# Side-chain changes in a minibinder against a HigB family toxin

Target, a bacterial type II toxin-antitoxin HigB family toxin: MRIIAKRTIREFWESHPDAESALREWYVEVAREDWSTPAELIRRYPGSSIVGSDRAVFRIRGNNYRLVVRIFYPARTVYIRFVGTHAQYNRINAEEV

Starting binder, 69 residues: NEEEKEEFRKILEDNFDDPDKAFEEFGKFLYKKGEKKKLKIFLDRIEEKGEFDSKEEAIEMMADILDEQ

In silico complex, binder last:
């Protein structure tokens, strides 16, 4: 998958150092994936959630952090829309970020 | 062409307050038009650049891609 943009998660882990290893691993793993459907995403990441038609929520470093993306499957492109703590995630609407 | 330019203006107008969403919709627009080469150039640029200095710079970049041969 193409990921737009690594800078977003790098800026987050610079202020949350305990997220760095998990976010780097997520980035490298997802960059190597070739998802054409939400089902393929869930098969790879069973703990993830599909939100609406084109969004997904990943768990980062267990239950500590949430990563919300919007995916355009035809172009294999992942747009990062939110990264934050579980508490910050509870204050946003994942369908709308 | 004029139809494509009007669709582009609508994307900018509808997403004035969310530049990242404007990029997402522009990418979908290029895909729907079958503009595979333009789509690749666009996605490569926004992935590499990461951040634009202004909305004007971002709009100019998308317009330049739309006008490429």
């Amino acid at each position: 998958m193409r990921i737009i943009a690594k800078r977003t998660i790098r800026e987050f882990w610079e202020s949350h150092p305990d997220a760095e290893s998990a976010l780097r691993e997520w980035y490298v793993e997802v960059a190597r994936e070739d998802w054409s459907t939400p089902a393929e995403l869930i098969r790879r990441y069973p703990g993830s959630s599909i939100v609406g038609s084109d969004r997904a929520v990943f768990r980062i470093r267990g239950n500590n952090y949430r990563l919300v993306v919007r995916i355009f499957y035809p172009a294999r492109t992942v747009y990062i829309r939110f990264v934050g703590t579980h508490a910050q995630y509870n204050r946003i609407n994942a369908e709308e970020v | 062409n004029e139809e494509e330019k009007e669709e582009f203006r609508k994307i900018l107008e509808d997403n004035f307050d969310d530049p990242d969403k404007a990029f997402e919709e522009f990418g979908k627009f290029l895909y729907k038009k079958g503009e595979k080469k333009k789509l690749k150039i666009f996605l490569d640029r926004i992935e590499e650049k990461g951040e634009f200095d202004s909305k004007e710079e971002a709009i100019e970049m998308m317009a330049d891609i739309l006008d490429e041969q």

The site centred on target strands carrying hydrophobic Ile4, Phe72 and Tyr79 and basic Arg2, Arg70 and Arg81, with Arg7, Glu11 and Asp54 nearby. Binder helix 2 lay across Arg70, Phe72, Tyr79 and Arg81, helix 3 covered Arg2 and Ile4, and the following loop reached Arg7. All structures and binding outcomes here were computed, not measured.

## Helix 3 and its neighbours

As far as predicted binding went, F23S+E47K+E51K was neutral. Binder Lys47 still lay against target Arg2 and Ile4 but lacked the glutamate's salt bridge to Arg2. In the loop, Lys51 swapped a bridge to target Arg7 for one to Glu11, so either charge found a partner. Ser23 gave up only a glancing contact with target Tyr79. The parent sequence, the best design so far, stayed unchanged.

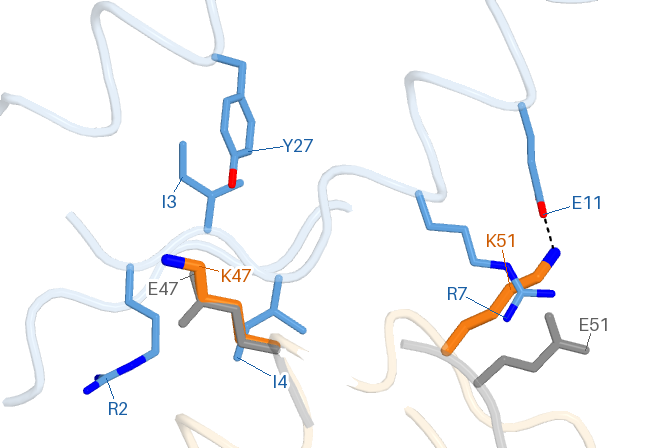
E47K and E51K near target Arg2, Ile4, Arg7 and Glu11, with old side chains gray, new ones orange and target residues blue. In every panel, a dashed line is a polar contact in that particular model; the text follows the consensus of the predictions, so the two can differ.

In the I46L mutant, modelled binding was about as strong as in the parent sequence. Leucine covered target Ile4 as its isomer had, although binder Glu47 stopped packing against Arg2. The change was not kept.

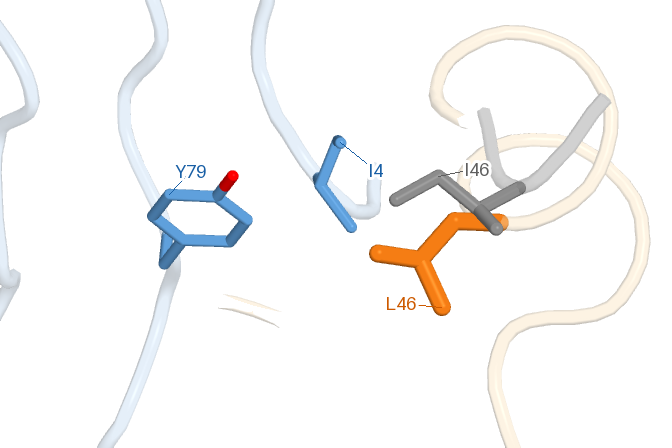
I46L beside target Ile4 and Tyr79.

With E25Q+L43K+E47D, predicted affinity fell sharply, and the mutant was dropped. No reliable bound arrangement emerged, so only the old contacts offered clues. Gln25 removed the charge that had paired with target Arg70, Lys43 put a positive charge where leucine had rested on Arg2, and Asp47 shortened an acid that had bridged to Arg2. Any of these could have contributed.

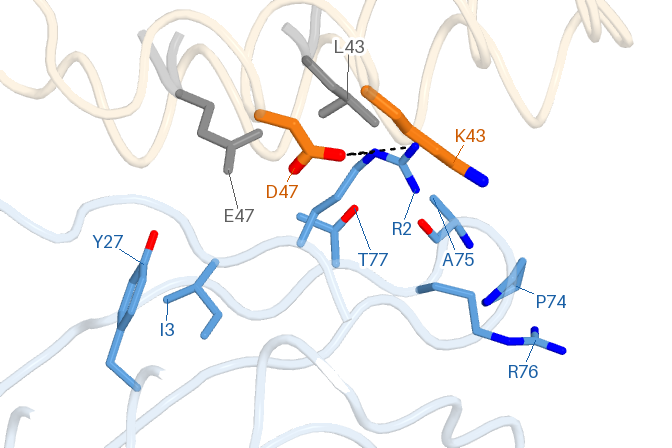
L43K and E47D with target Arg2, Ile3 and Pro74.

## Helix 2 and the binder's tail

The E24I+F29M mutant gained predicted affinity and became the parent sequence. Binder Glu24 had formed salt bridges with target Arg70 and Arg81, whereas Ile24 packed against Arg70 and Tyr79. An aromatic ring and an arginine's aliphatic stem plausibly suited a hydrophobic neighbour. Binder Asp20 now paired with Arg81 and Lys21 hydrogen-bonded to the target's Glu96 backbone, while Glu51 lost its bridge to Arg7. Position 29 made no lasting contact, but its share of the gain could not be separated.

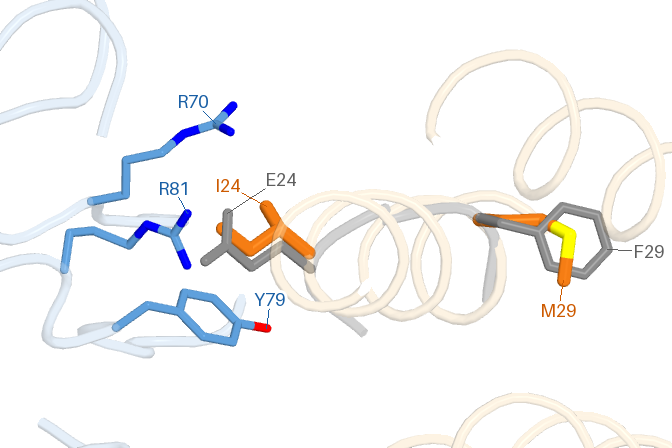
E24I and F29M with target Arg70, Tyr79 and Arg81.

According to the model, E68I likely enhanced binding, and it was carried forward. Neither residue at this position in the binder's tail touched the target consistently, so contacts did not explain the gain.

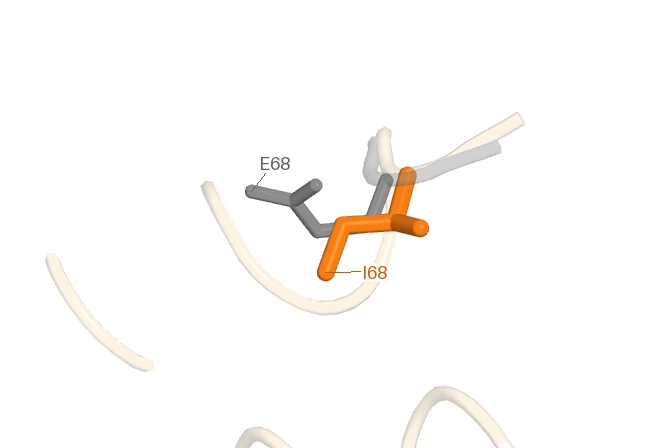
E68I, with no target residue close enough to be drawn.

For predicted binding, K28I+Y31F was strongly detrimental and was discarded. Binder Ile28 retained the packing on target Phe72 but lost lysine's salt bridge to Asp54. Phe31 covered Phe72 and Pro74 as tyrosine had. The missing bridge was the likelier cause, though loss of the tyrosine hydroxyl could not be excluded.

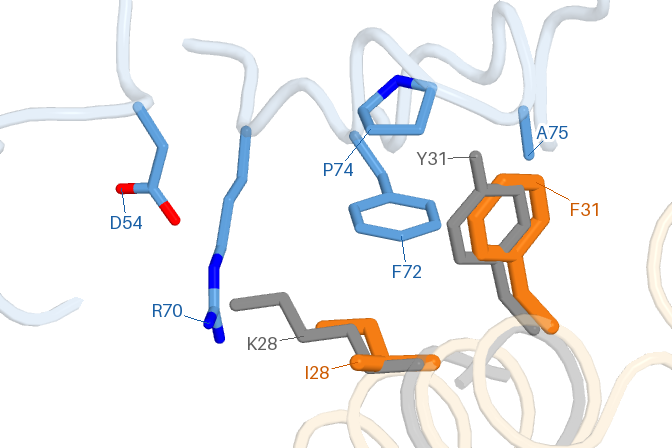
K28I and Y31F near target Asp54, Arg70, Phe72 and Pro74.

The K21G mutant was predicted to bind about as tightly as the parent sequence, which stayed in place. In this comparison, lysine and glycine both only grazed target Arg70 and Arg81, suggesting that the lysine's hydrogen bond to Glu96 was intermittent and dispensable.

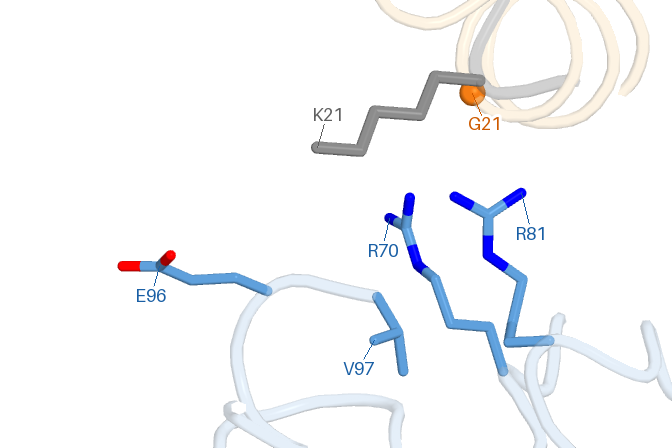
K21G near target Arg70, Arg81, Glu96 and Val97.

## Charged positions along helix 2 and the loop after helix 3

F23H+E51D lowered computed affinity and was not retained. Binder His23 brushed target Tyr79 as phenylalanine had, and Asp51 remained near the like charge of Glu11. Elsewhere, binder Ile24 gained packing on Arg81 while Asp20 lost its bridge to that residue. This rearrangement may have mattered, but neither change could be singled out.

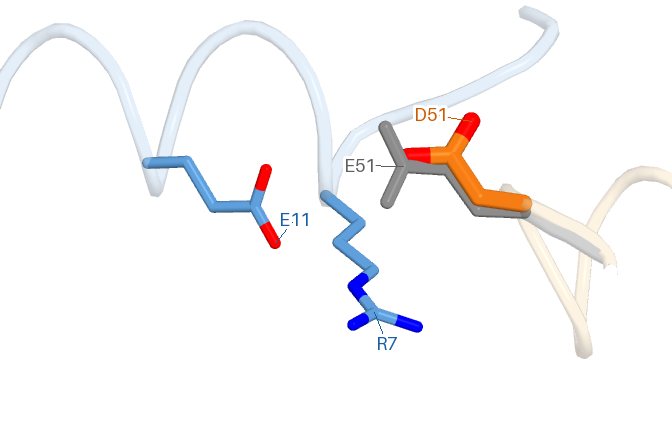
E51D beside target Arg7 and Glu11.

The K28E mutant lost predicted affinity and was set aside. Packing on target Phe72 survived, but the bridge to Asp54 became an encounter between like charges, and binder Glu25 lost its bridge to Arg70. Lysine had itself sat close to the positive Arg70, yet both replacements tried here fared worse, suggesting that pairing with Asp54 outweighed that repulsion.

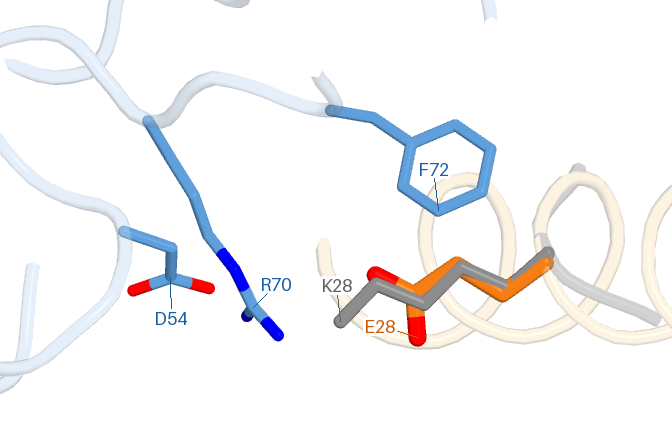
K28E with target Asp54, Arg70 and Phe72.

From the model's estimate, D20M likely strengthened binding, and it joined the parent sequence. Binder Asp20 had bridged to target Arg81, whereas Met20 lay against both Arg81 and Tyr79. The flexible, nonpolar side chain probably extended the patch begun by Ile24, repaying the loss of a salt bridge.

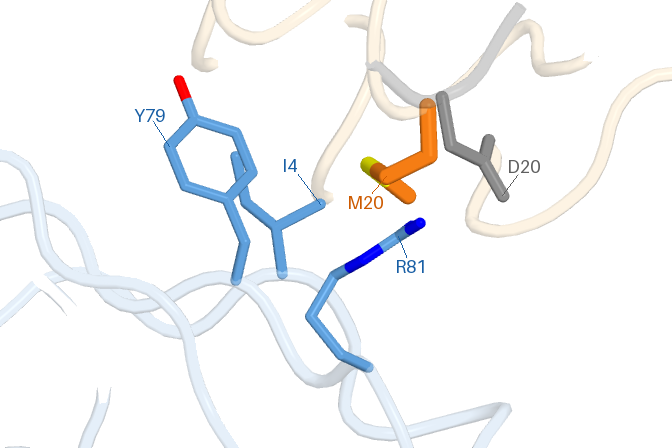
D20M with target Ile4, Tyr79 and Arg81.

## The surface around target Ile4 and Tyr79

In terms of modelled binding, K21H+I46R was highly detrimental and was rejected. Binder His21 kept the hydrogen bond to the target's Glu96 backbone and added backbone bonding and packing with Val97. Arg46 still touched target Ile4, but binder Leu43 lost its backbone hydrogen bond to Arg2, and Glu47 no longer packed on Arg2 or Ile4. A long, charged residue on this hydrophobic spot may have unsettled helix 3, although it was never tested alone.

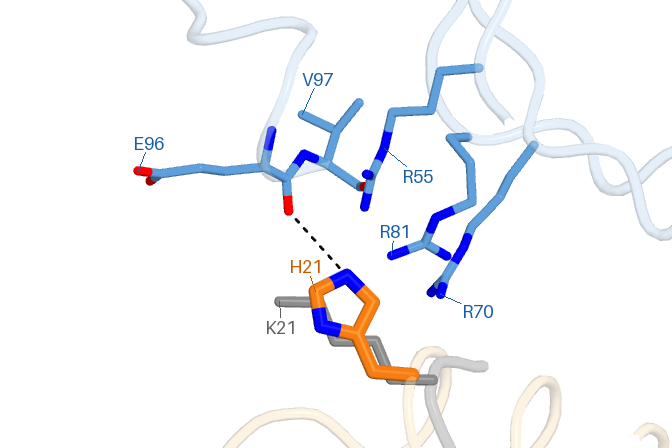
K21H near target Arg70, Arg81, Glu96 and Val97.

In the M20E+I24E+M29Y mutant, predicted binding was far weaker than in the parent sequence, which was retained. Binder Glu20 lost methionine's packing on target Tyr79 and only skimmed Ile80 and Arg81. Glu24 packed on Arg70, Tyr79 and Arg81 and restored the bridges to both arginines, yet these did not compensate. Tyr29 stayed off the target, and binder Glu51 lost a bridge to Arg7 that had re-formed in the parent sequence. The result fitted a preference for nonpolar residues over Tyr79.

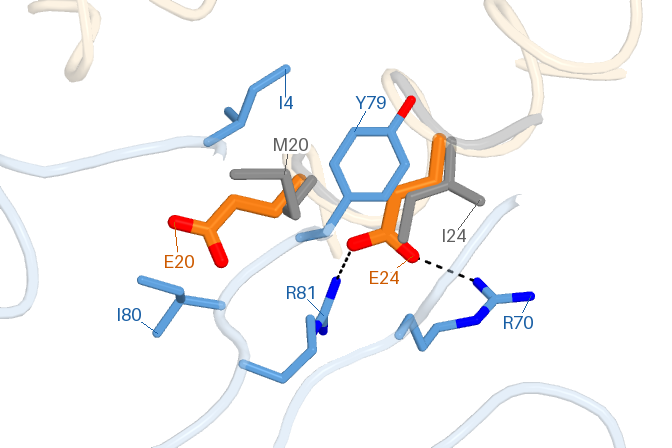
M20E and I24E with target Arg70, Tyr79, Ile80 and Arg81.

## Helix 1 and the edges of the interface

With E6K, computed affinity was neither raised nor lowered appreciably. This helix 1 position had no sustained contact with the target in either form, and the charge reversal was not kept.

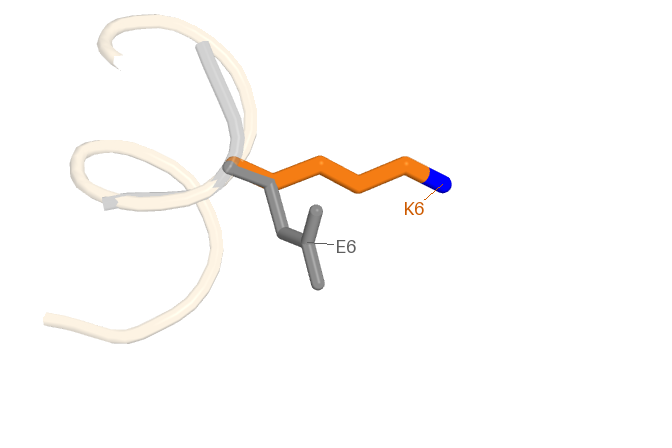
E6K, with no target residue close enough to be drawn.

The I46L+E51N+F52Y mutant gained predicted affinity and became the parent sequence. Binder Leu46 kept the contact with target Ile4, and Tyr52, like the phenylalanine before it, did not engage the target. Asn51 only grazed Arg7 and Glu11, giving up packing and a salt bridge with the former but escaping repulsion from the latter. Binder Glu47 lost its packing on Arg2 and Ile4. Since I46L alone had been neutral, the loop changes or the combination probably accounted for the gain, which the contacts did not clearly explain.

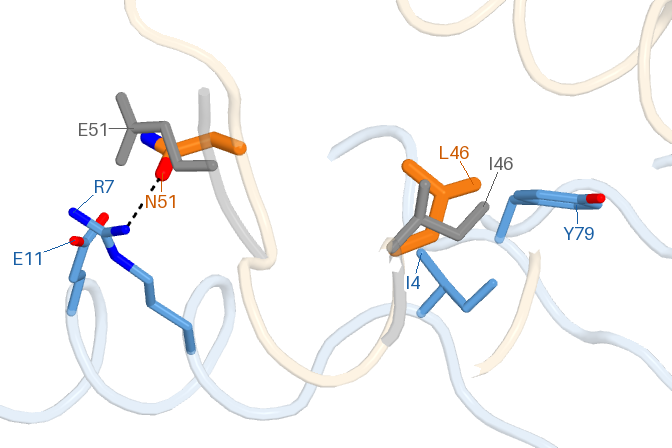
I46L and E51N with target Ile4, Arg7, Glu11 and Tyr79.

By the model's account, F23Y+E25I+K40N likely diminished binding, and it was not adopted. Binder Ile25 lost glutamate's salt bridge to target Arg70 and made no stable contact in return. Tyr23 lost a faint contact with Tyr79, while Asn40 brushed Arg2 as lysine had. The lost bridge was the most plausible cause, consistent with the earlier mutant containing E25Q.

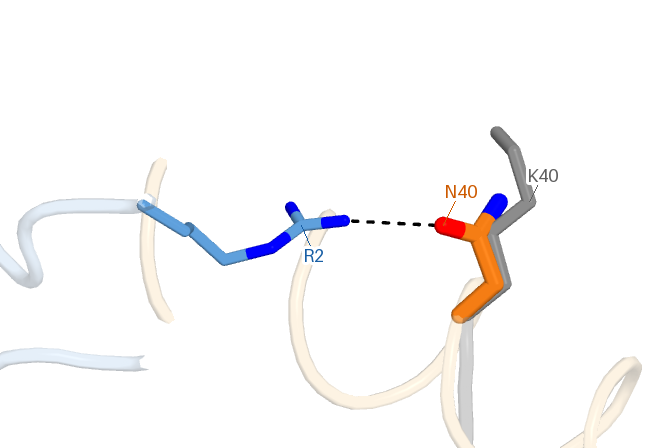
K40N beside target Arg2.

For predicted binding, E6K+K21G+F23L was neutral, and the parent sequence stood. Binder Lys6 remained away from the target, Gly21 gave up the hydrogen bond to Glu96, and Leu23 no longer brushed Tyr79. Binder Met20 also lost its packing on Arg81, with no evident net cost.

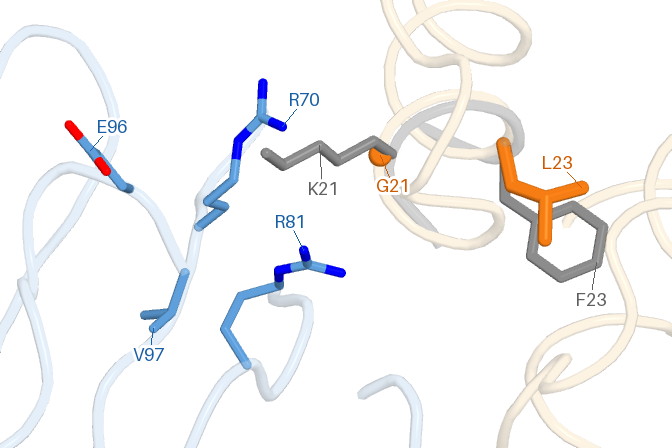
K21G and F23L with target Arg70, Arg81, Glu96 and Val97.

## What the target wants from a binder

The best design carried D20M+E24I+F29M+I46L+E51N+F52Y+E68I. It had a confidently modelled interface and was predicted to bind far better than the starting binder.

Final binder: NEEEKEEFRKILEDNFDDPMKAFIEFGKMLYKKGEKKKLKIFLDRLEEKGNYDSKEEAIEMMADILDIQ

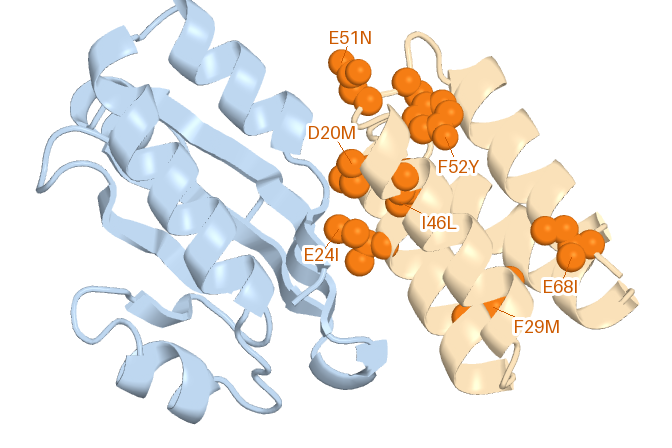
The final complex, with the target pale blue, the binder pale orange and side chains that differ from the start as orange spheres.

The predictions favored a nonpolar centre bordered by matched charges. On binder helix 2, they favored Met20 and Ile24 over target Tyr79 and the adjacent arginines, Glu25 against Arg70, and Lys28 reaching Asp54 across Phe72. Aromatic Tyr31 covered Phe72 and Pro74. On helix 3, the best design placed aliphatic Leu43 and Leu46 against target Arg2 and Ile4, and neutral Asn51 followed in the loop. Binder Asp18 bridged to Arg81 and Asp44 to Arg2, though neither was varied. Glu47 also bridged to Arg2 but appeared replaceable, as did Lys21.

The predictions argued against acids at binder positions 20 and 24, even with target arginines close by, and against removing the positive charge at 28. With less certainty, since these changes came in combinations, they also disfavored losing the acid at 25 or placing positive charges at 43 and 46.